# A nanobody against a Clp1 beta-sandwich protein

The target is a Clp1 N-terminal beta-sandwich domain-containing protein from Brachionus.

Target sequence: MQEFTLEPLTELRIETSVKCTLQLKSGFAEIFGTELSKNKDYTFPNGGKFAAFTWHGCTITISFLKKKII

Starting nanobody, numbered sequentially along the chain: QVQLQESGGGLVQAGDSLRLSCAASGRGFSLPTMGWFRQAPGKEREFVAASGWSNKYADSVKGRFTISRNNAKNTVYLQMNSLKPEDTAVYYCVASLVRAVVPRPTPSQYAYWGQGTQVTVSS

Predicted starting complex, target first:
Amino acid sequence: MQEFTLEPLTELRIETSVKCTLQLKSGFAEIFGTELSKNKDYTFPNGGKFAAFTWHGCTITISFLKKKII
Amino acid sequence: QVQLQESGGGLVQAGDSLRLSCAASGRGFSLPTMGWFRQAPGKEREFVAASGWSNKYADSVKGRFTISRNNAKNTVYLQMNSLKPEDTAVYYCVASLVRAVVPRPTPSQYAYWGQGTQVTVSS
């Protein structure tokens, strides 16, 4: 898991090499103009490119899922 | 799943140069960002350098240290010139599965950590 804290009026540009799950942990953020809900899973595919913008600051986590079939 | 192995640490005198290497191994991942943190005795881990979309350096090493990368070998290098006693630390190789633009790199932004290699600079 990776964690990012953003200052007000900033954005986090992200390119991922694997499928990932983003959560808003605190504060406020939007992706492509859509406001994120806190602690909700937002999934992005391998090679995903996105930016999270915050008007007032936020903390975002990114987790990487690897599923094994037993 | 990704393993990072540092090499090239050692004991040198002030003013000397040293080159660290870090090789990444593991299946099914590319590593968009690789870099280095260091930890001196009794201190917190400190950002040194990272190679992502561009190279980023801590102010304390800018102009003396150079990060470079061989993508074909999944290897990152840290060329350390004009070494000072205050550069004495365990140097950790780090990696991330994302590229991101951040104002201040922190340990929590990196998913993978090597075991560390000791660099000691005597006066």

All structures and binding outcomes here are predictions from a modelled interface, not measurements.

## CDR3 along the target strand

The first trial combines L97V, V98I and V101I in CDR3. L97 touches target V18 and F64, V98 lies against target F4, I14, T16 and F64, and V101 grazes target E11, L12 and R13. With these mutations, the nanobody is predicted to bind about equally well, and the starting design stays. I101 gains a backbone hydrogen bond with target R13, while V97 loses one to target Q2 and I98 leaves target F64. Gains and losses may cancel.

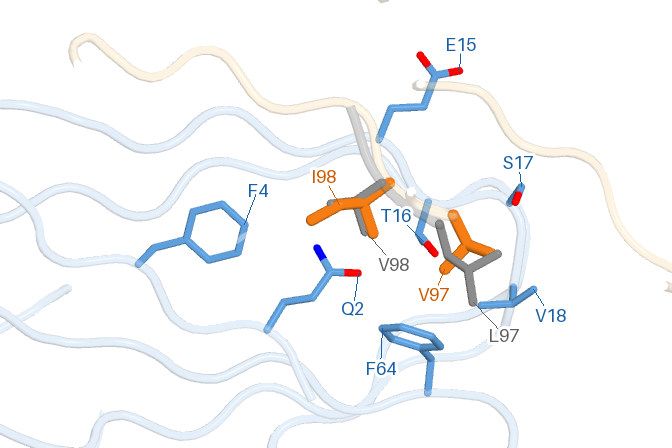
L97V and V98I near target F4, T16, V18 and F64, with old side chains gray, new ones orange and target residues blue. Each close-up shows one of several predicted models, with close polar atoms joined by dashes; only those that persist from model to model count as bonds in the text.

The next trial joins V98I and V101D with W53F in CDR2, where the tryptophan rests on target R13 and E15 and hydrogen-bonds to the latter. Binding would probably improve, the model suggests, and all three mutations are carried forward. F53 keeps the packing without the hydrogen bond, and I98 additionally reaches target I62. D101 forms backbone hydrogen bonds and a salt bridge with target R13. Charge pairing and fuller hydrophobic packing may both help, but this trial cannot separate them.

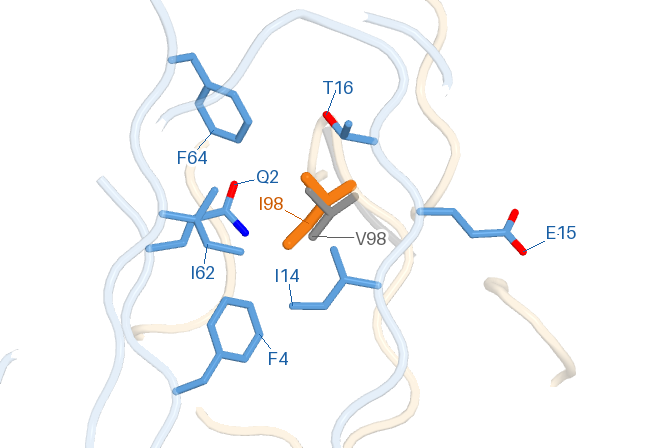
V98I among target F4, I14, T16, I62 and F64.

## The target's N-terminal strand

Q109N shortens a CDR3 residue that leans on target F4 and hydrogen-bonds through its backbone to target Q2. The expectation is that it strengthens binding, and it is kept. N109 preserves both contacts and adds a hydrogen bond to the backbone of target E3, probably because the shorter side chain positions its amide better.

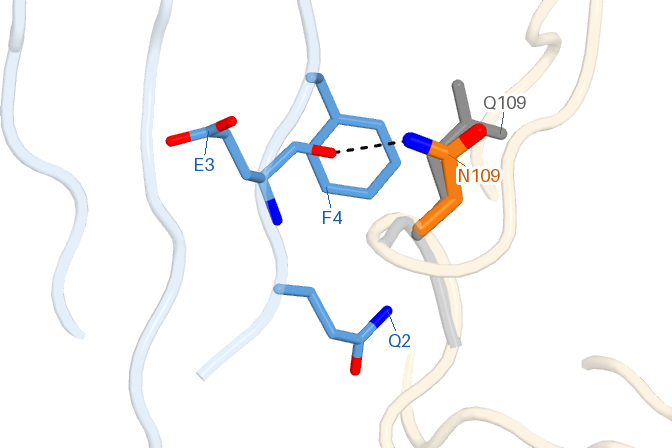
Q109N beside target Q2, E3 and F4.

Nearby, A111G removes a methyl group from a residue resting against target Q2. This leaves the nanobody a stronger predicted binder, and the mutation joins the best design so far. G111 hardly reaches Q2, so the contacts do not explain the gain.

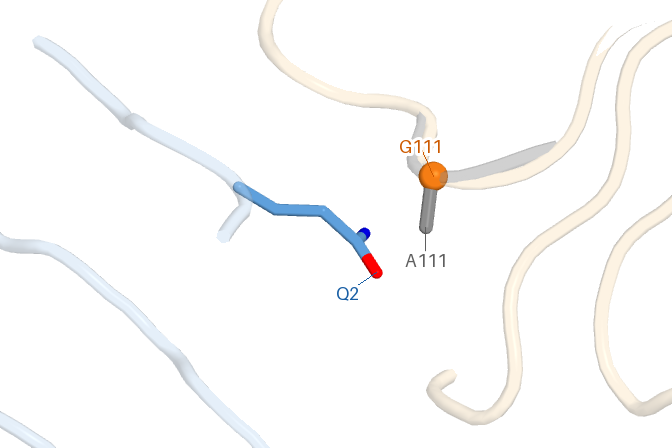
A111G beside target Q2.

## The surface from target R13 to V18

F53W and D101V restore two starting residues, together with R104T in CDR3. F53 contacts target R13 and E15, D101 hydrogen-bonds to R13, and R104 skims target E7. Following these mutations, the modelled complex shows greatly impaired binding, and they are dropped. W53 regains its hydrogen bond to E15 and T104 has no steady contact. V101 keeps the backbone pairing with R13 but loses the side-chain hydrogen bond, a possible cause that is not isolated here.

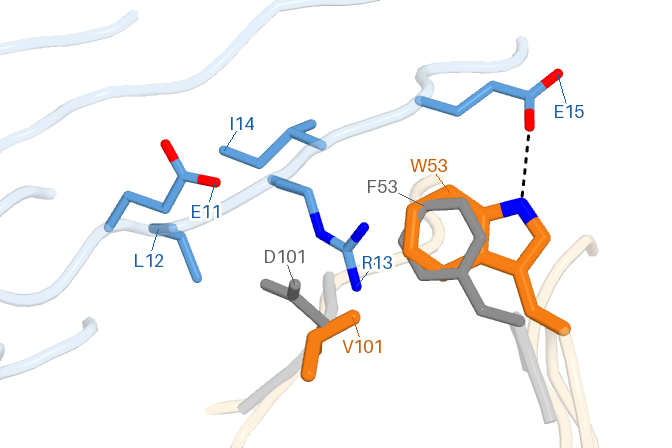
F53W and D101V along target E11 to E15.

L97V, now alone, trims the leucine that touches target V18 and F64 and makes backbone hydrogen bonds to target S17. Compared with the best design so far, this binder shows a large loss of predicted affinity. V97 keeps all those partners, so the contacts give no clear reason. A shorter, beta-branched side chain may fit the hydrophobic patch less closely.

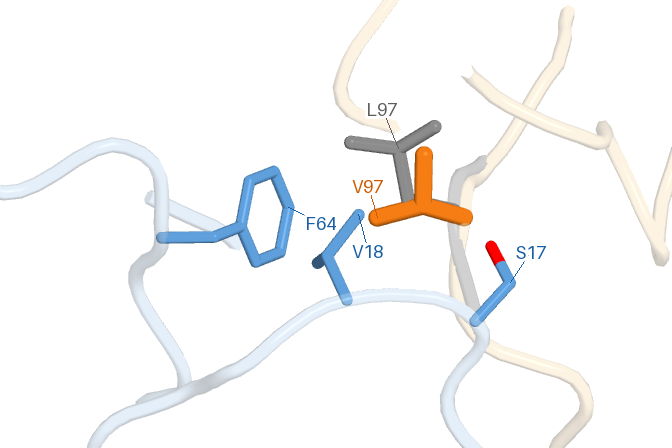
L97V against target S17, V18 and F64.

D101V and R104K replace the aspartate bonded to target R13 and the arginine at the fringe of target E7. If both are made, the nanobody is expected to bind far worse. V101 lacks the side-chain hydrogen bond, and K104 finds no lasting partner. Binder F53 also loses target R13, and binder A100 loses target F4 and L12, suggesting a wider loosening.

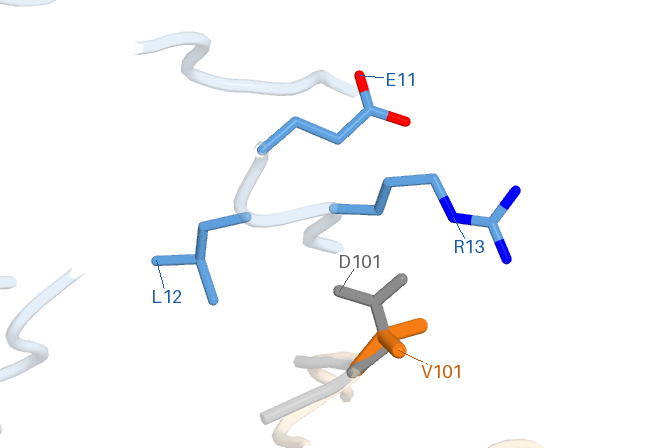
D101V beside target E11, L12 and R13.

## The patch at target F4 and L12, and the rim

A100K and Y110F alter two CDR3 residues: an alanine set against target F4 and L12, and a tyrosine that brushes target Q2. Were they made, predicted binding would be severely compromised. The model cannot place this binder reliably, so its new contacts are unknown. A long, charged lysine may suit the hydrophobic site poorly, though Y110F could contribute.

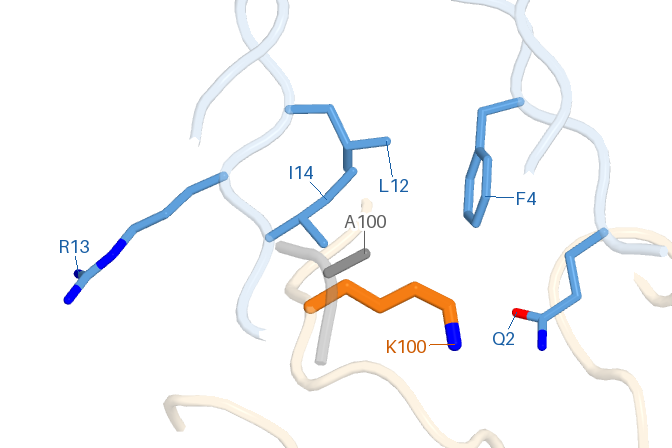
A100K near target F4, L12 and I14.

In CDR1, F29S removes a ring that only grazes target S17 in the best design so far. The prediction is that binding stays about the same, and F29 remains. S29 has no steady contact, which suggests that this rim position contributes little.

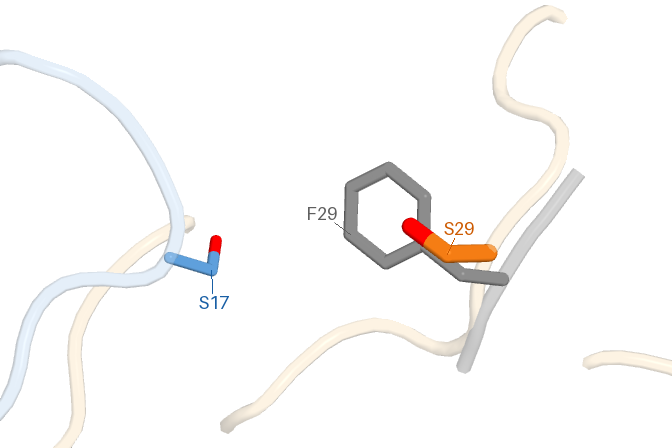
F29S near target S17.

The next trial combines D101V, R104Y and N109S. D101 bonds to target R13, R104 skirts target E7, and N109 engages target Q2, E3 and F4. The mutations leave a far weaker binder in the model. Y104 remains marginal, while V101 and S109 lose the side-chain hydrogen bonds to the target backbone at R13 and E3. Either loss could matter.

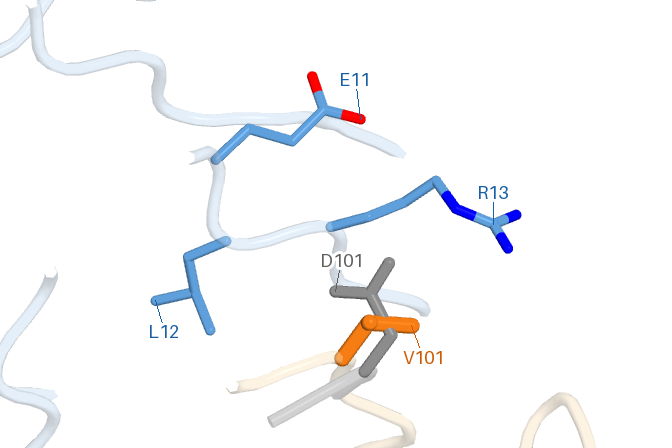
D101V with target E11, L12 and R13.

V102Y enlarges a CDR3 valine lying against target F4. After this mutation, the complex shows sharply impaired predicted binding. Y102 touches both target F4 and L12, but binder A100 loses its contact with F4. The bulky ring may gain its extra contact by disturbing the loop's fit.

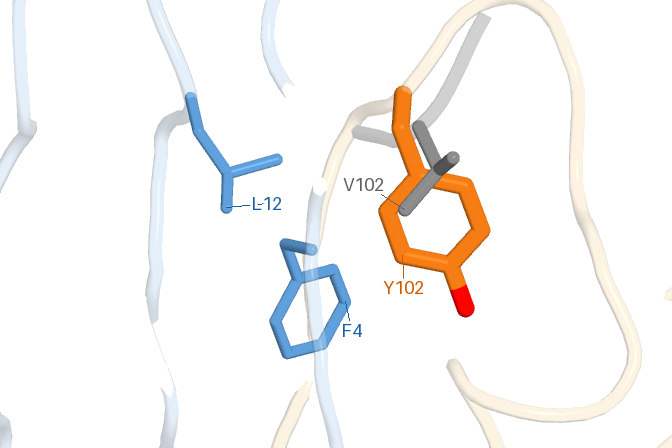
V102Y against target F4 and L12.

## The paired strands and their side chains

D101V now alters the partner of target R13 with no accompanying mutation. Relative to the best design so far, the binder shows a large drop in computed affinity. Backbone pairing and packing with R13 survive, but the side-chain hydrogen bond goes, and binder A100 parts from target L12. The carboxylate probably matters both as an acceptor and as a negative charge near arginine. Its removal could suffice to explain the earlier combinations containing D101V.

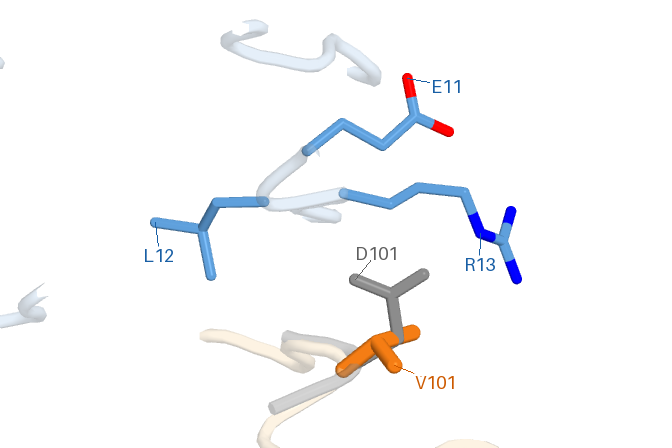
D101V next to target E11, L12 and R13.

R99I replaces a CDR3 arginine that holds target E15 through backbone pairing and a salt bridge. With isoleucine there, the nanobody is predicted to bind worse. Only the backbone bond remains, so losing the positive charge beside the glutamate is a likely cause.

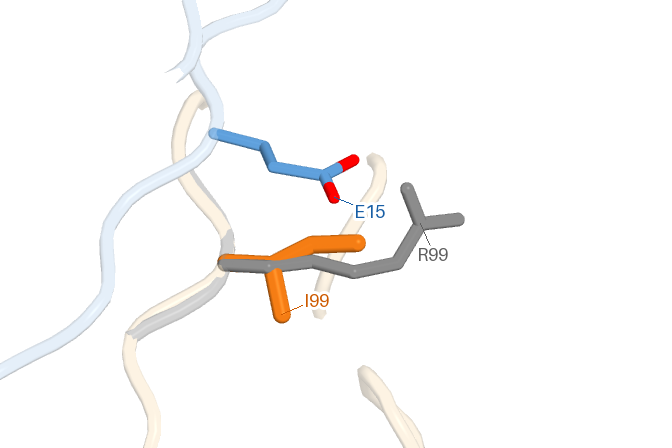
R99I beside target E15.

I98T puts a hydroxyl where isoleucine nestles among target F4, I14, T16, I62 and F64. According to the model, binding would probably suffer. T98 gains a hydrogen bond to target Q2 but loses F4 and I62. The polar contact apparently does not repay the lost hydrophobic packing.

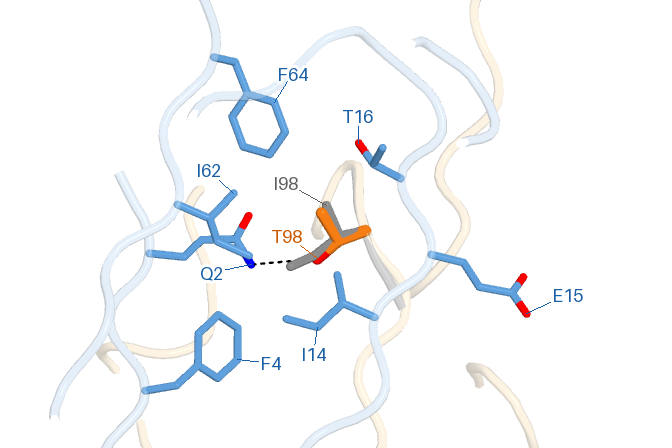
I98T among target Q2, F4, I14, I62 and F64.

I98V and D101V together revert the residue in that hydrophobic cluster and the partner of target R13. They are expected to weaken binding greatly. V98 no longer reaches target F4 or I62, and V101 again lacks the side-chain hydrogen bond. Since D101V alone is so costly, the share of I98V is uncertain.

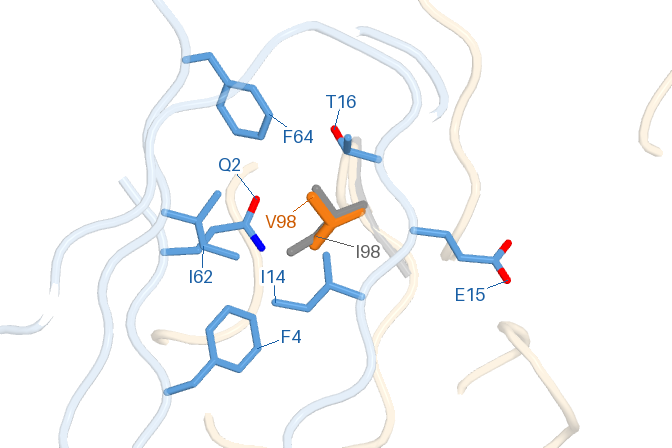
I98V among target F4, I14, T16, I62 and F64.

R99K and V102Q change the arginine salt-bridged to target E15 and the valine on target F4. The pair makes the nanobody a stronger predicted binder, and both are carried forward. K99 keeps the backbone bond without the salt bridge, Q102 still touches F4, and binder A100 loses target L12. These contacts do not explain the gain, and neither mutation can be credited alone. The salt bridge appears dispensable here, although lysine, unlike isoleucine, preserves the charge.

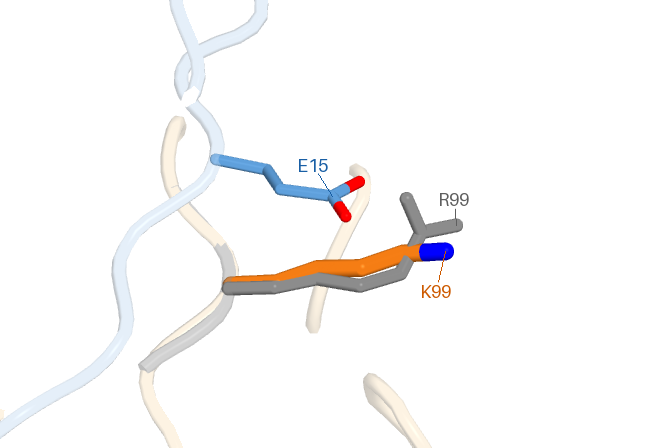
R99K beside target E15.

## The flanks at target E3 and S17

P32D in CDR1 accompanies S108N and N109H in CDR3. P32 rests on target S17, S108 pairs with the backbone of target E3, and the N109 side chain bonds to that same backbone. Following these mutations, modelled binding is much impaired, and none is kept. D32 gains hydrogen bonds to S17 while binder L97 loses its own. N108 keeps its pairing, but H109 loses the bond to E3, and binder D101 loses one to target R13. The new bonds may come at the expense of CDR3's fit, though no single mutation is isolated.

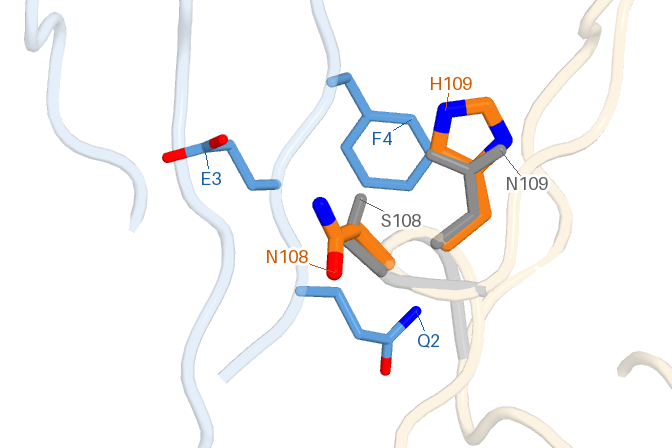
N109H and S108N beside target Q2, E3 and F4.

## What the target wants from a binder

The best design overall carries W53F, V98I, R99K, V101D, V102Q, Q109N and A111G. Its interface is modelled with confidence, and it is predicted to bind far better than the start.

Final sequence: QVQLQESGGGLVQAGDSLRLSCAASGRGFSLPTMGWFRQAPGKEREFVAASGFSNKYADSVKGRFTISRNNAKNTVYLQMNSLKPEDTAVYYCVASLIKADQPRPTPSNYGYWGQGTQVTVSS

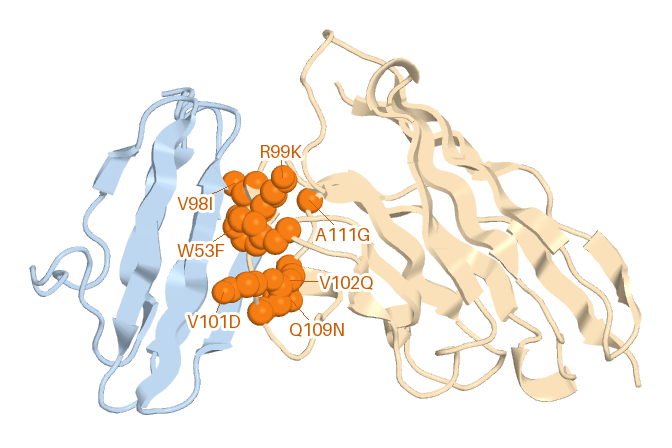
The final complex, with the target pale blue, the binder pale orange and side chains that differ from the start as orange spheres.

The predictions favor a CDR3 that pairs its backbone with target R13, E15, S17 and E3. Its hydrophobic anchors are leucine at binder position 97, against target V18 and F64, and isoleucine at 98, reaching target F4, I14 and I62. Aspartate at 101 and asparagine at 109 add side-chain hydrogen bonds to the target backbone, and in the final model the aspartate also forms a salt bridge with target R13.

Around these, the predictions favor a positive residue at binder position 99, glycine at 111 and probably a small residue at 100. Binder F53 and Q102 are supported only as parts of combinations. The changes to avoid are valine at 97 or 101, threonine at 98, isoleucine at 99 and tyrosine at 102. An added contact tends not to help in these models when it costs existing CDR3 packing or backbone bonds.